The target is the bacterial spore protein SP21, and the binder is a nanobody. The binding site consists mainly of strand residues from two stretches of the target chain, together with a few loop residues.

Target sequence: MYRAGVERARRRNRVSRVPYENPNRRVWIPSVDVYETDNEYIINAELPGVSREDIAVELKNEVLLIKGERKPADNLLKGANLVKGESVYGPFTRRFILPPDADADNVKARYTNGVLSVVIPKRKEVQPKRVEIEVK

Starting nanobody: EVKLVESGGGLVQPGGSLRLSCAASGSIESLKIMGWYRQTPGKQRDLVADIDKNNIEFYGDSVKGRFTISRDNTKNTVYLQMNSLKPEDTAVYYCYGKHEGHGKYWGQGTQVTVSS

Predicted starting complex, target first:
Amino acid sequence: MYRAGVERARRRNRVSRVPYENPNRRVWIPSVDVYETDNEYIINAELPGVSREDIAVELKNEVLLIKGERKPADNLLKGANLVKGESVYGPFTRRFILPPDADADNVKARYTNGVLSVVIPKRKEVQPKRVEIEVK
Amino acid sequence: EVKLVESGGGLVQPGGSLRLSCAASGSIESLKIMGWYRQTPGKQRDLVADIDKNNIEFYGDSVKGRFTISRDNTKNTVYLQMNSLKPEDTAVYYCYGKHEGHGKYWGQGTQVTVSS
């Protein structure tokens, strides 16, 4: 009895090859982890498939902005038919309010294997206890 | 139209230092990013370092802590200070620039060779 339901679900997924458009258009929001050490704040953003040139990191008024655009791979256009799409593409933005002890003049970034690591040193004259970076 | 000219490459022993320069010309002050890629034969170009118009420095993983990028906006020039050079750093180093649109510009490359 229950076996028939499972088989129909599998066949329905394969028969329904028509590209599925999510009726609620989704904006891609990259996953981010934020770390604090004695000397630094570290923001790790997961940006799979995003080229360095499509990433911007901006800093203004103690707000750090990570923005860019996630584009489909070019090889998806070479005669391939989309069978199932779970990825979200398009422009992305993440905002972080930096604590007062963050040294905005010495921000450095590294981008490898689809992970952007933004490192913000702490100012040496300030001894923060524990600071939470607000995400908007 | 932008022209990028690299200089400062050459032969150096392991552990040594070199400083690369890349001057931009063609009256382009709207370059969003300037920096360096490198290429060894048979491989694609890898990011070494770049610096954007907000002075945020980006580094490739293999050069962190050894290389420093800097910019002189009055000369439209970026510099790459390369310290503690290793044989693995042997490559052609290309200056790279990106305009705020989609314009991408490459220099002709300068050879850096690290060997005894």

All structures and outcomes here are computed predictions, not measurements. Mutations are always in the nanobody, which is numbered sequentially rather than by an antibody scheme. The starting sequence serves as the initial working design.

The first variant changes aspartate 52 to serine, glutamate 57 to threonine and lysine 104 to aspartate. Asp52 grazes target Val57, Glu57 has a salt bridge to target Lys108 and a backbone hydrogen bond to target Ala109, and Lys104 pairs with target Glu53. Predicted affinity falls sharply, and no reliable pose emerges. Removing two salt bridges at once is a plausible cause.

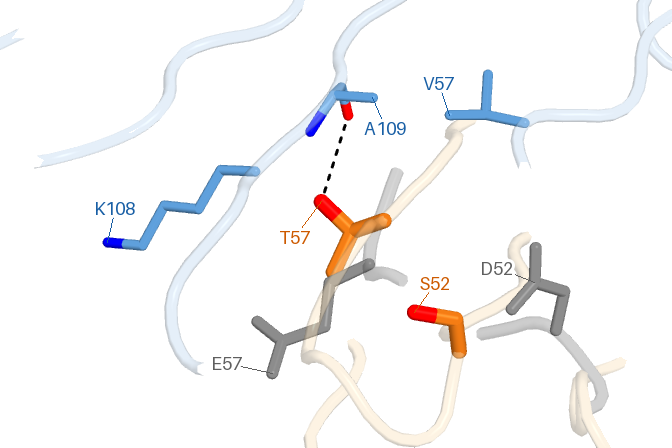
Glutamate 57 to threonine and aspartate 52 to serine near target Val57, Lys108 and Ala109, with old side chains gray, new ones orange and the target blue. Each close-up shows one of several predicted models, with close polar atoms joined by dashes; the text goes by what most predictions agree on, which may be fewer bonds.

Next, lysine 104 to glutamate reverses the charge of the CDR3 residue paired with target Glu53. The mutation is predicted to diminish binding. Glu104 finds no lasting partner, and nanobody Tyr59 loses its backbone bond to target Ala109 while gaining contact with target Arg110. An acid probably suits this position poorly because it faces another acid.

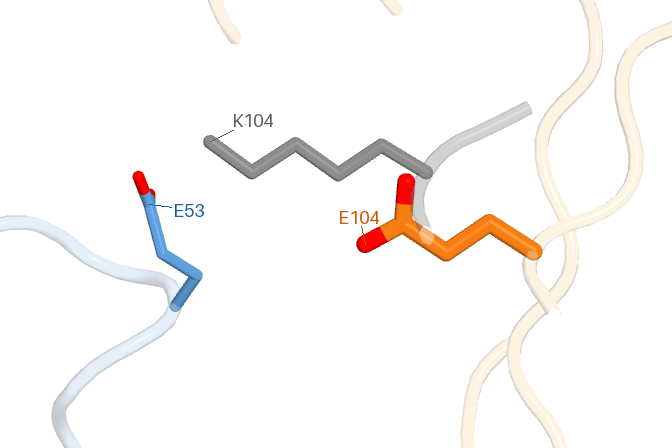
Lysine 104 to glutamate, with target Glu53.

Isoleucine 33 to leucine alters a CDR1 residue that only brushes target Arg52. Predicted binding is essentially unchanged, and the working design stays. Leucine makes the same faint contact, so side-chain branching seems to matter little here.

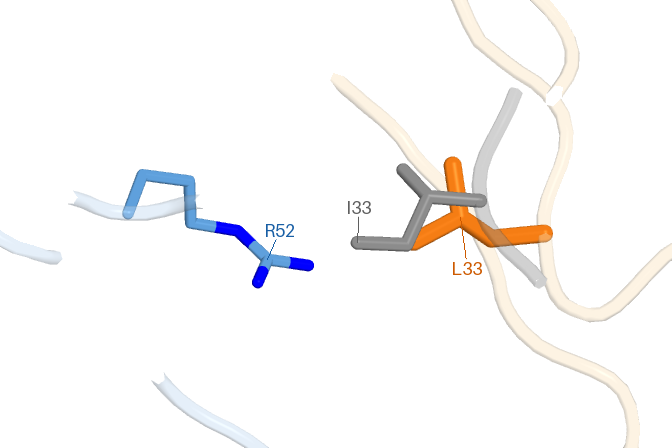
Isoleucine 33 to leucine, with target Arg52.

Another variant combines phenylalanine 58 to leucine, tyrosine 59 to asparagine and tyrosine 96 to leucine. Phe58 rests against target Arg52, Val57, Ala109 and Leu116, Tyr59 bonds through its backbone to target Ala109, and Tyr96 skims target Glu53. The result is a large predicted loss, with no dependable pose. Three aromatic rings disappear together, and Phe58, with the broadest contacts, is the leading suspect.

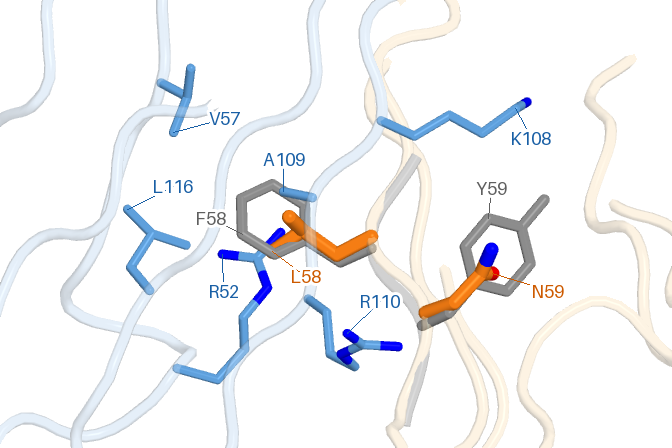
Phenylalanine 58 to leucine and tyrosine 59 to asparagine, overlaid on the earlier pose near target Arg52, Val57, Ala109, Arg110 and Leu116.

Aspartate 52 to asparagine, isoleucine 56 to leucine and tyrosine 96 to asparagine come next. Ile56 lies against target Val57, while Asp52 and Tyr96 make only glancing contacts, with target Val57 and Glu53 respectively. The combination is computed to be favorable and becomes the working design. Leu56 reaches target Val107 as well as Val57, Asn52 stays near target Val57, and Asn96 has no stable contact. Nanobody Tyr59 adds a backbone bond to target Tyr111. Better backbone pairing may contribute, but no single mutation can be credited.

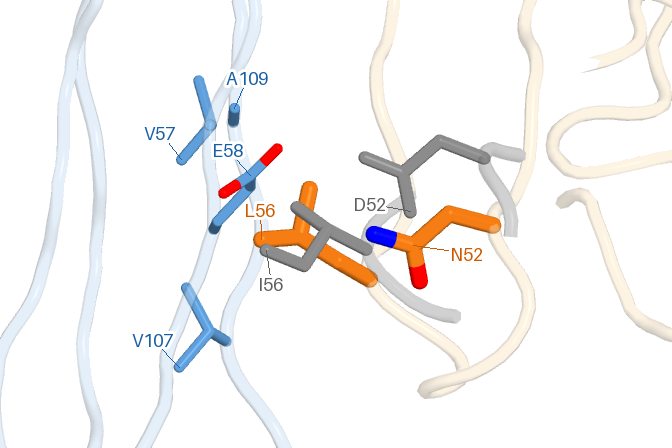
Isoleucine 56 to leucine and aspartate 52 to asparagine, with target Val57, Glu58, Val107 and Ala109.

On this background, a variant changes aspartate 50 to tyrosine, glutamate 57 to aspartate and phenylalanine 58 to glycine. Asp50 and Glu57 form salt bridges with target Arg52 and Lys108 respectively, and the contacts of Phe58 now include target Tyr111. Predicted affinity falls steeply, and the complex cannot be placed with confidence. Losing a charge, shortening an acid and deleting a ring could each be responsible.

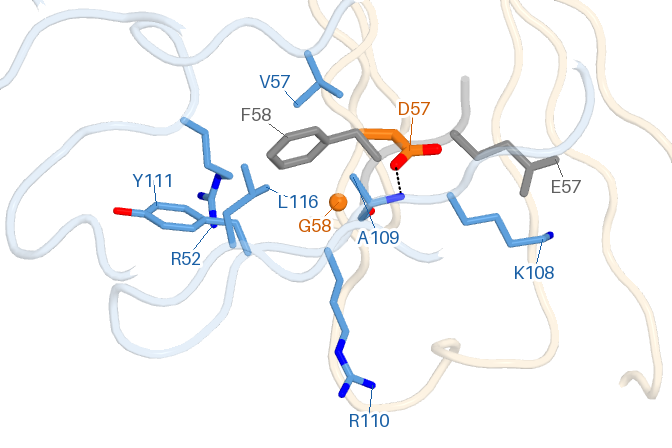
Phenylalanine 58 to glycine and glutamate 57 to aspartate, with target Arg52, Val57, Lys108, Ala109, Tyr111 and Leu116.

Leucine 56 to isoleucine restores the original residue at a position touching target Val57 and Val107. This is predicted to boost binding, and it is carried forward. Ile56 keeps both contacts and adds target Glu58, while nanobody Asn54 settles against target Leu59. Isoleucine branches at its beta carbon, which favors an extended backbone and may fit these strands better. The earlier gain therefore probably came from the mutations accompanying leucine.

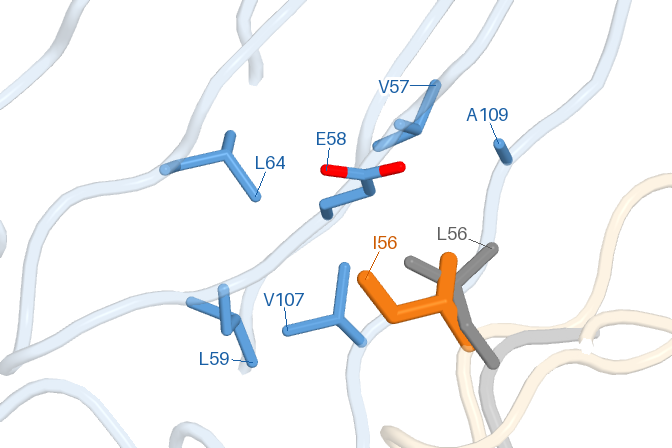
Leucine 56 to isoleucine, with target Val57, Glu58, Leu59 and Val107.

The following variant pairs asparagine 52 to serine with tyrosine 59 to tryptophan. In the working design, Asn52 hydrogen-bonds to the backbone of target Val57, and Tyr59 makes backbone bonds to target Ala109 and Tyr111 while leaning on target Arg110. Predicted affinity rises, and both mutations join the working design. Trp59 keeps the same partners, Ser52 has no persistent contact, and nanobody Asn54 lets go of target Leu59. These contacts do not explain the gain, although the larger ring may cover the arginine better.

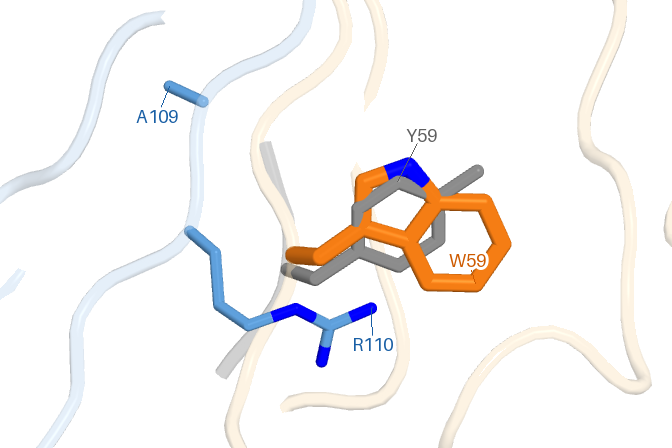
Tyrosine 59 to tryptophan, with target Ala109 and Arg110.

Three CDR2 mutations follow: isoleucine 56 to leucine, phenylalanine 58 to tryptophan and tryptophan 59 to phenylalanine. Ile56 touches target Val57, Glu58 and Val107. Phe58 nestles among target Arg52, Ile55, Val57, Ala109, Tyr111 and Leu116, and Trp59 lies along target residues 109 to 111. The set is computed to be strongly unfavorable and yields no trustworthy pose. Tryptophan may be too bulky at 58, though leucine is already disfavored at 56 and the smaller ring at 59 may also cost something.

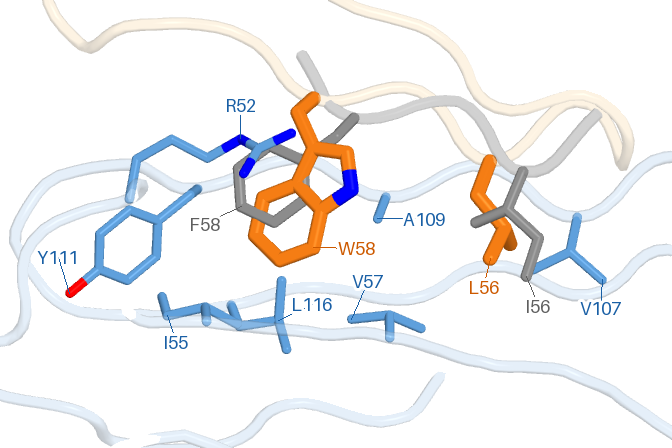
Phenylalanine 58 to tryptophan and isoleucine 56 to leucine, with target Arg52, Ile55, Val57, Val107, Tyr111 and Leu116.

Phenylalanine 58 to asparagine and tryptophan 59 to tyrosine are then combined with histidine 102 to aspartate. Phe58 occupies its largely hydrophobic patch, Trp59 pairs with the target backbone, and His102 has no regular partner. A large predicted loss follows, and the nanobody docks differently. Asn58 touches target Arg52 and hydrogen-bonds to target Thr112, Tyr59 touches target Arg110 without the backbone bonds, and Asp102 remains free. Since tyrosine previously supported those bonds, the small polar residue at 58 is the likelier cause.

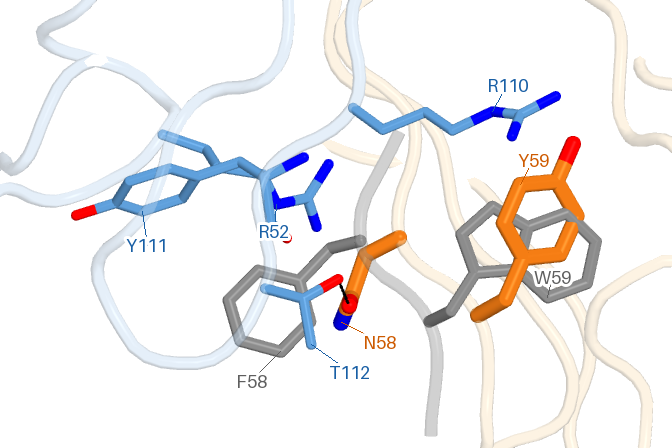
Phenylalanine 58 to asparagine and tryptophan 59 to tyrosine, with the old binder overlaid on the new pose near target Arg52, Arg110, Tyr111 and Thr112.

Isoleucine 56 to tyrosine, with tryptophan 59 to phenylalanine, changes the residues lying against the target's two valines and Arg110 respectively. This pair is predicted to diminish binding greatly, leaving no credible pose. Tyrosine may crowd a space suited to a compact side chain, but its effect cannot be separated from that of Phe59.

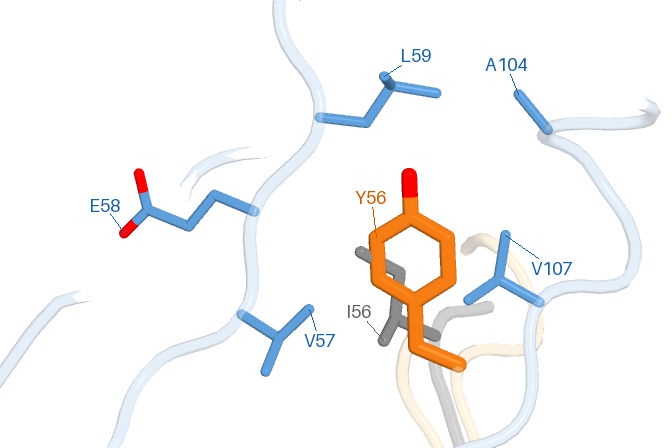
Isoleucine 56 to tyrosine, with target Val57, Glu58, Leu59 and Val107.

Aspartate 50 to tyrosine returns, now with phenylalanine 58 to valine. Both original residues engage target Arg52, the acid through a salt bridge and the ring as part of its wider packing. Predicted affinity falls a long way, and the pose is unresolved. Tyrosine cannot supply the negative charge, and valine is probably too small to replace the ring.

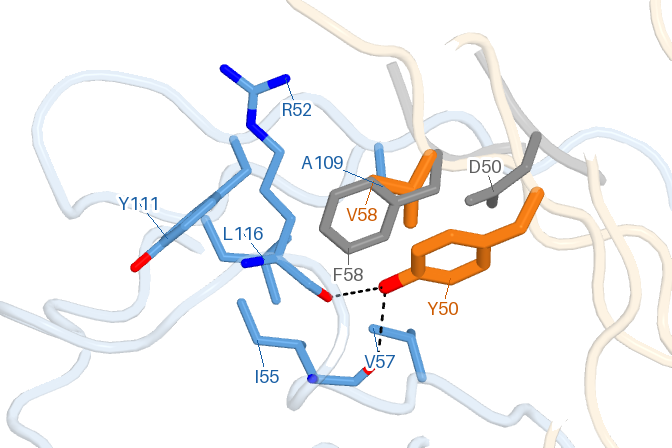
Phenylalanine 58 to valine and aspartate 50 to tyrosine, with target Arg52, Ile55, Val57, Tyr111 and Leu116.

Isoleucine 56 to valine trims one carbon from the side chain touching target Val57, Glu58 and Val107. The mutation is computed to be unfavorable. Val56 retains both valine contacts but, like leucine, misses target Glu58. Beta branching alone appears insufficient, and isoleucine's extra reach probably matters too.

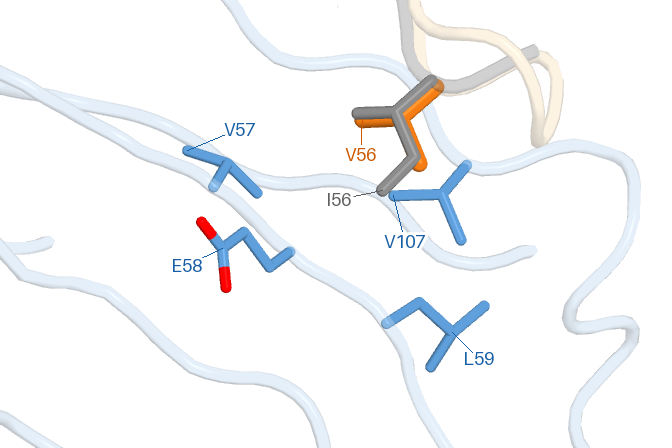
Isoleucine 56 to valine, with target Val57, Glu58, Leu59 and Val107.

Asparagine 55 to phenylalanine is tried with glutamate 57 to aspartate. Asn55 lightly touches target Asp105 and Val107, while Glu57 now makes backbone bonds to target Val107 and Ala109 and rests on target Lys108. The predicted loss is severe, with no convincing pose. Aspartate is less suited to strands than glutamate and may unsettle the pairing, or the new ring may fit poorly beside the target's loop.

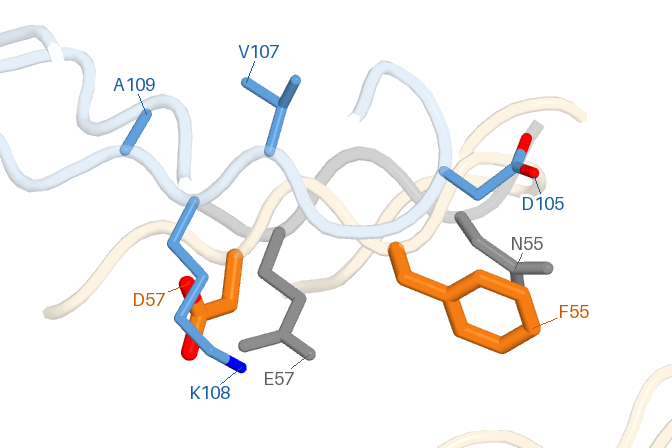
Glutamate 57 to aspartate and asparagine 55 to phenylalanine, with target Asp105, Val107, Lys108 and Ala109.

A further variant joins asparagine 55 to glycine, phenylalanine 58 to asparagine and tryptophan 59 to tyrosine. These alter the light contact with target Asp105 and Val107, the ring in the hydrophobic patch, and the ring over target Arg110. The trio is computed to be highly unfavorable, and the pose shifts. Gly55 grazes target Ala109, Asn58 bonds to target Thr112, and Tyr59 keeps only its contact with target Arg110. The resemblance to the other Asn58 variant again points toward position 58.

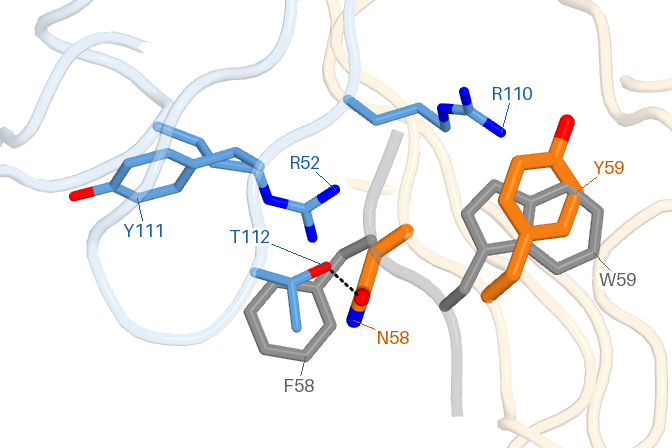
Phenylalanine 58 to asparagine and tryptophan 59 to tyrosine, with the old binder superposed on the new pose beside target Arg52, Arg110, Tyr111 and Thr112.

Phenylalanine 58 to leucine, on its own, replaces the ring seated among target Arg52, Ile55, Val57, Ala109, Tyr111 and Leu116. Predicted affinity falls drastically, and no reliable pose remains. Because leucine is also hydrophobic, this suggests that the patch needs phenylalanine's size and flat shape, consistent with every other replacement tried there.

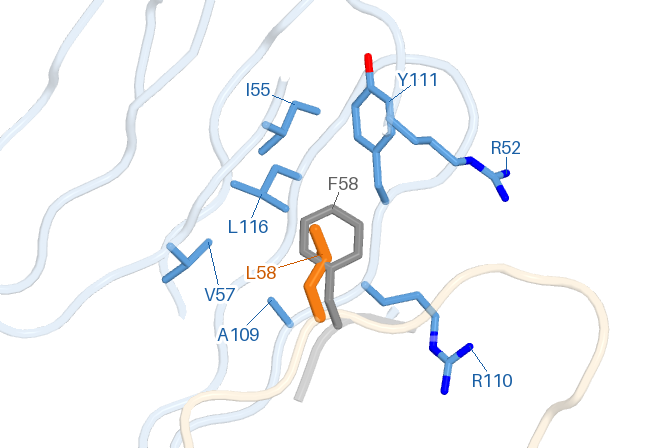
Phenylalanine 58 to leucine, with target Arg52, Ile55, Val57, Ala109, Tyr111 and Leu116.

The best design overall carries aspartate 52 to serine, tyrosine 59 to tryptophan and tyrosine 96 to asparagine. It is predicted to bind far better than the starting nanobody, with moderate confidence in the modelled interface.

Final nanobody: EVKLVESGGGLVQPGGSLRLSCAASGSIESLKIMGWYRQTPGKQRDLVADISKNNIEFWGDSVKGRFTISRDNTKNTVYLQMNSLKPEDTAVYYCNGKHEGHGKYWGQGTQVTVSS

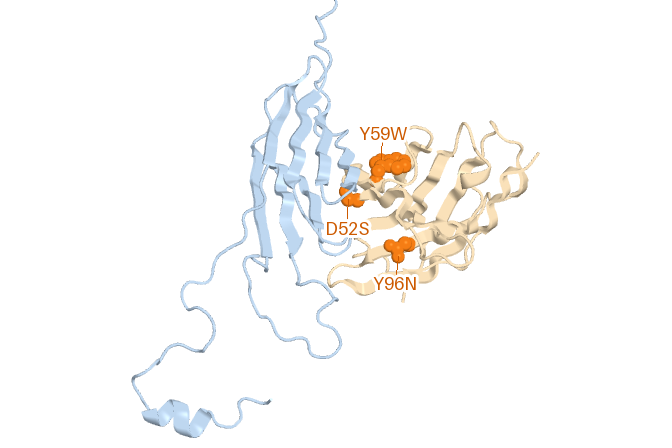
The whole final complex, with the target pale blue, the nanobody pale orange and side chains that differ from the start as orange spheres.

For this target, the predictions favor an interface carried by nanobody positions 56 to 59 in CDR2. Phenylalanine at 58 fills the largely hydrophobic patch, and isoleucine at 56 spans target Val57, Glu58 and Val107. Glutamate at 57 and a large aromatic at 59, tryptophan in the best design, lie against target Lys108 and Arg110 while their backbones pair with target Val107, Ala109 and Tyr111. Around this core, complementary charges appear useful, with nanobody Asp50 meeting target Arg52 and nanobody Lys32 meeting target Glu58.

The predictions argue most clearly against replacing Phe58, using leucine or valine at 56, or putting an acid at 104. Tyrosine at 50 or 56, aspartate at 57 and phenylalanine at 59 also warrant caution, although each appears only alongside other mutations.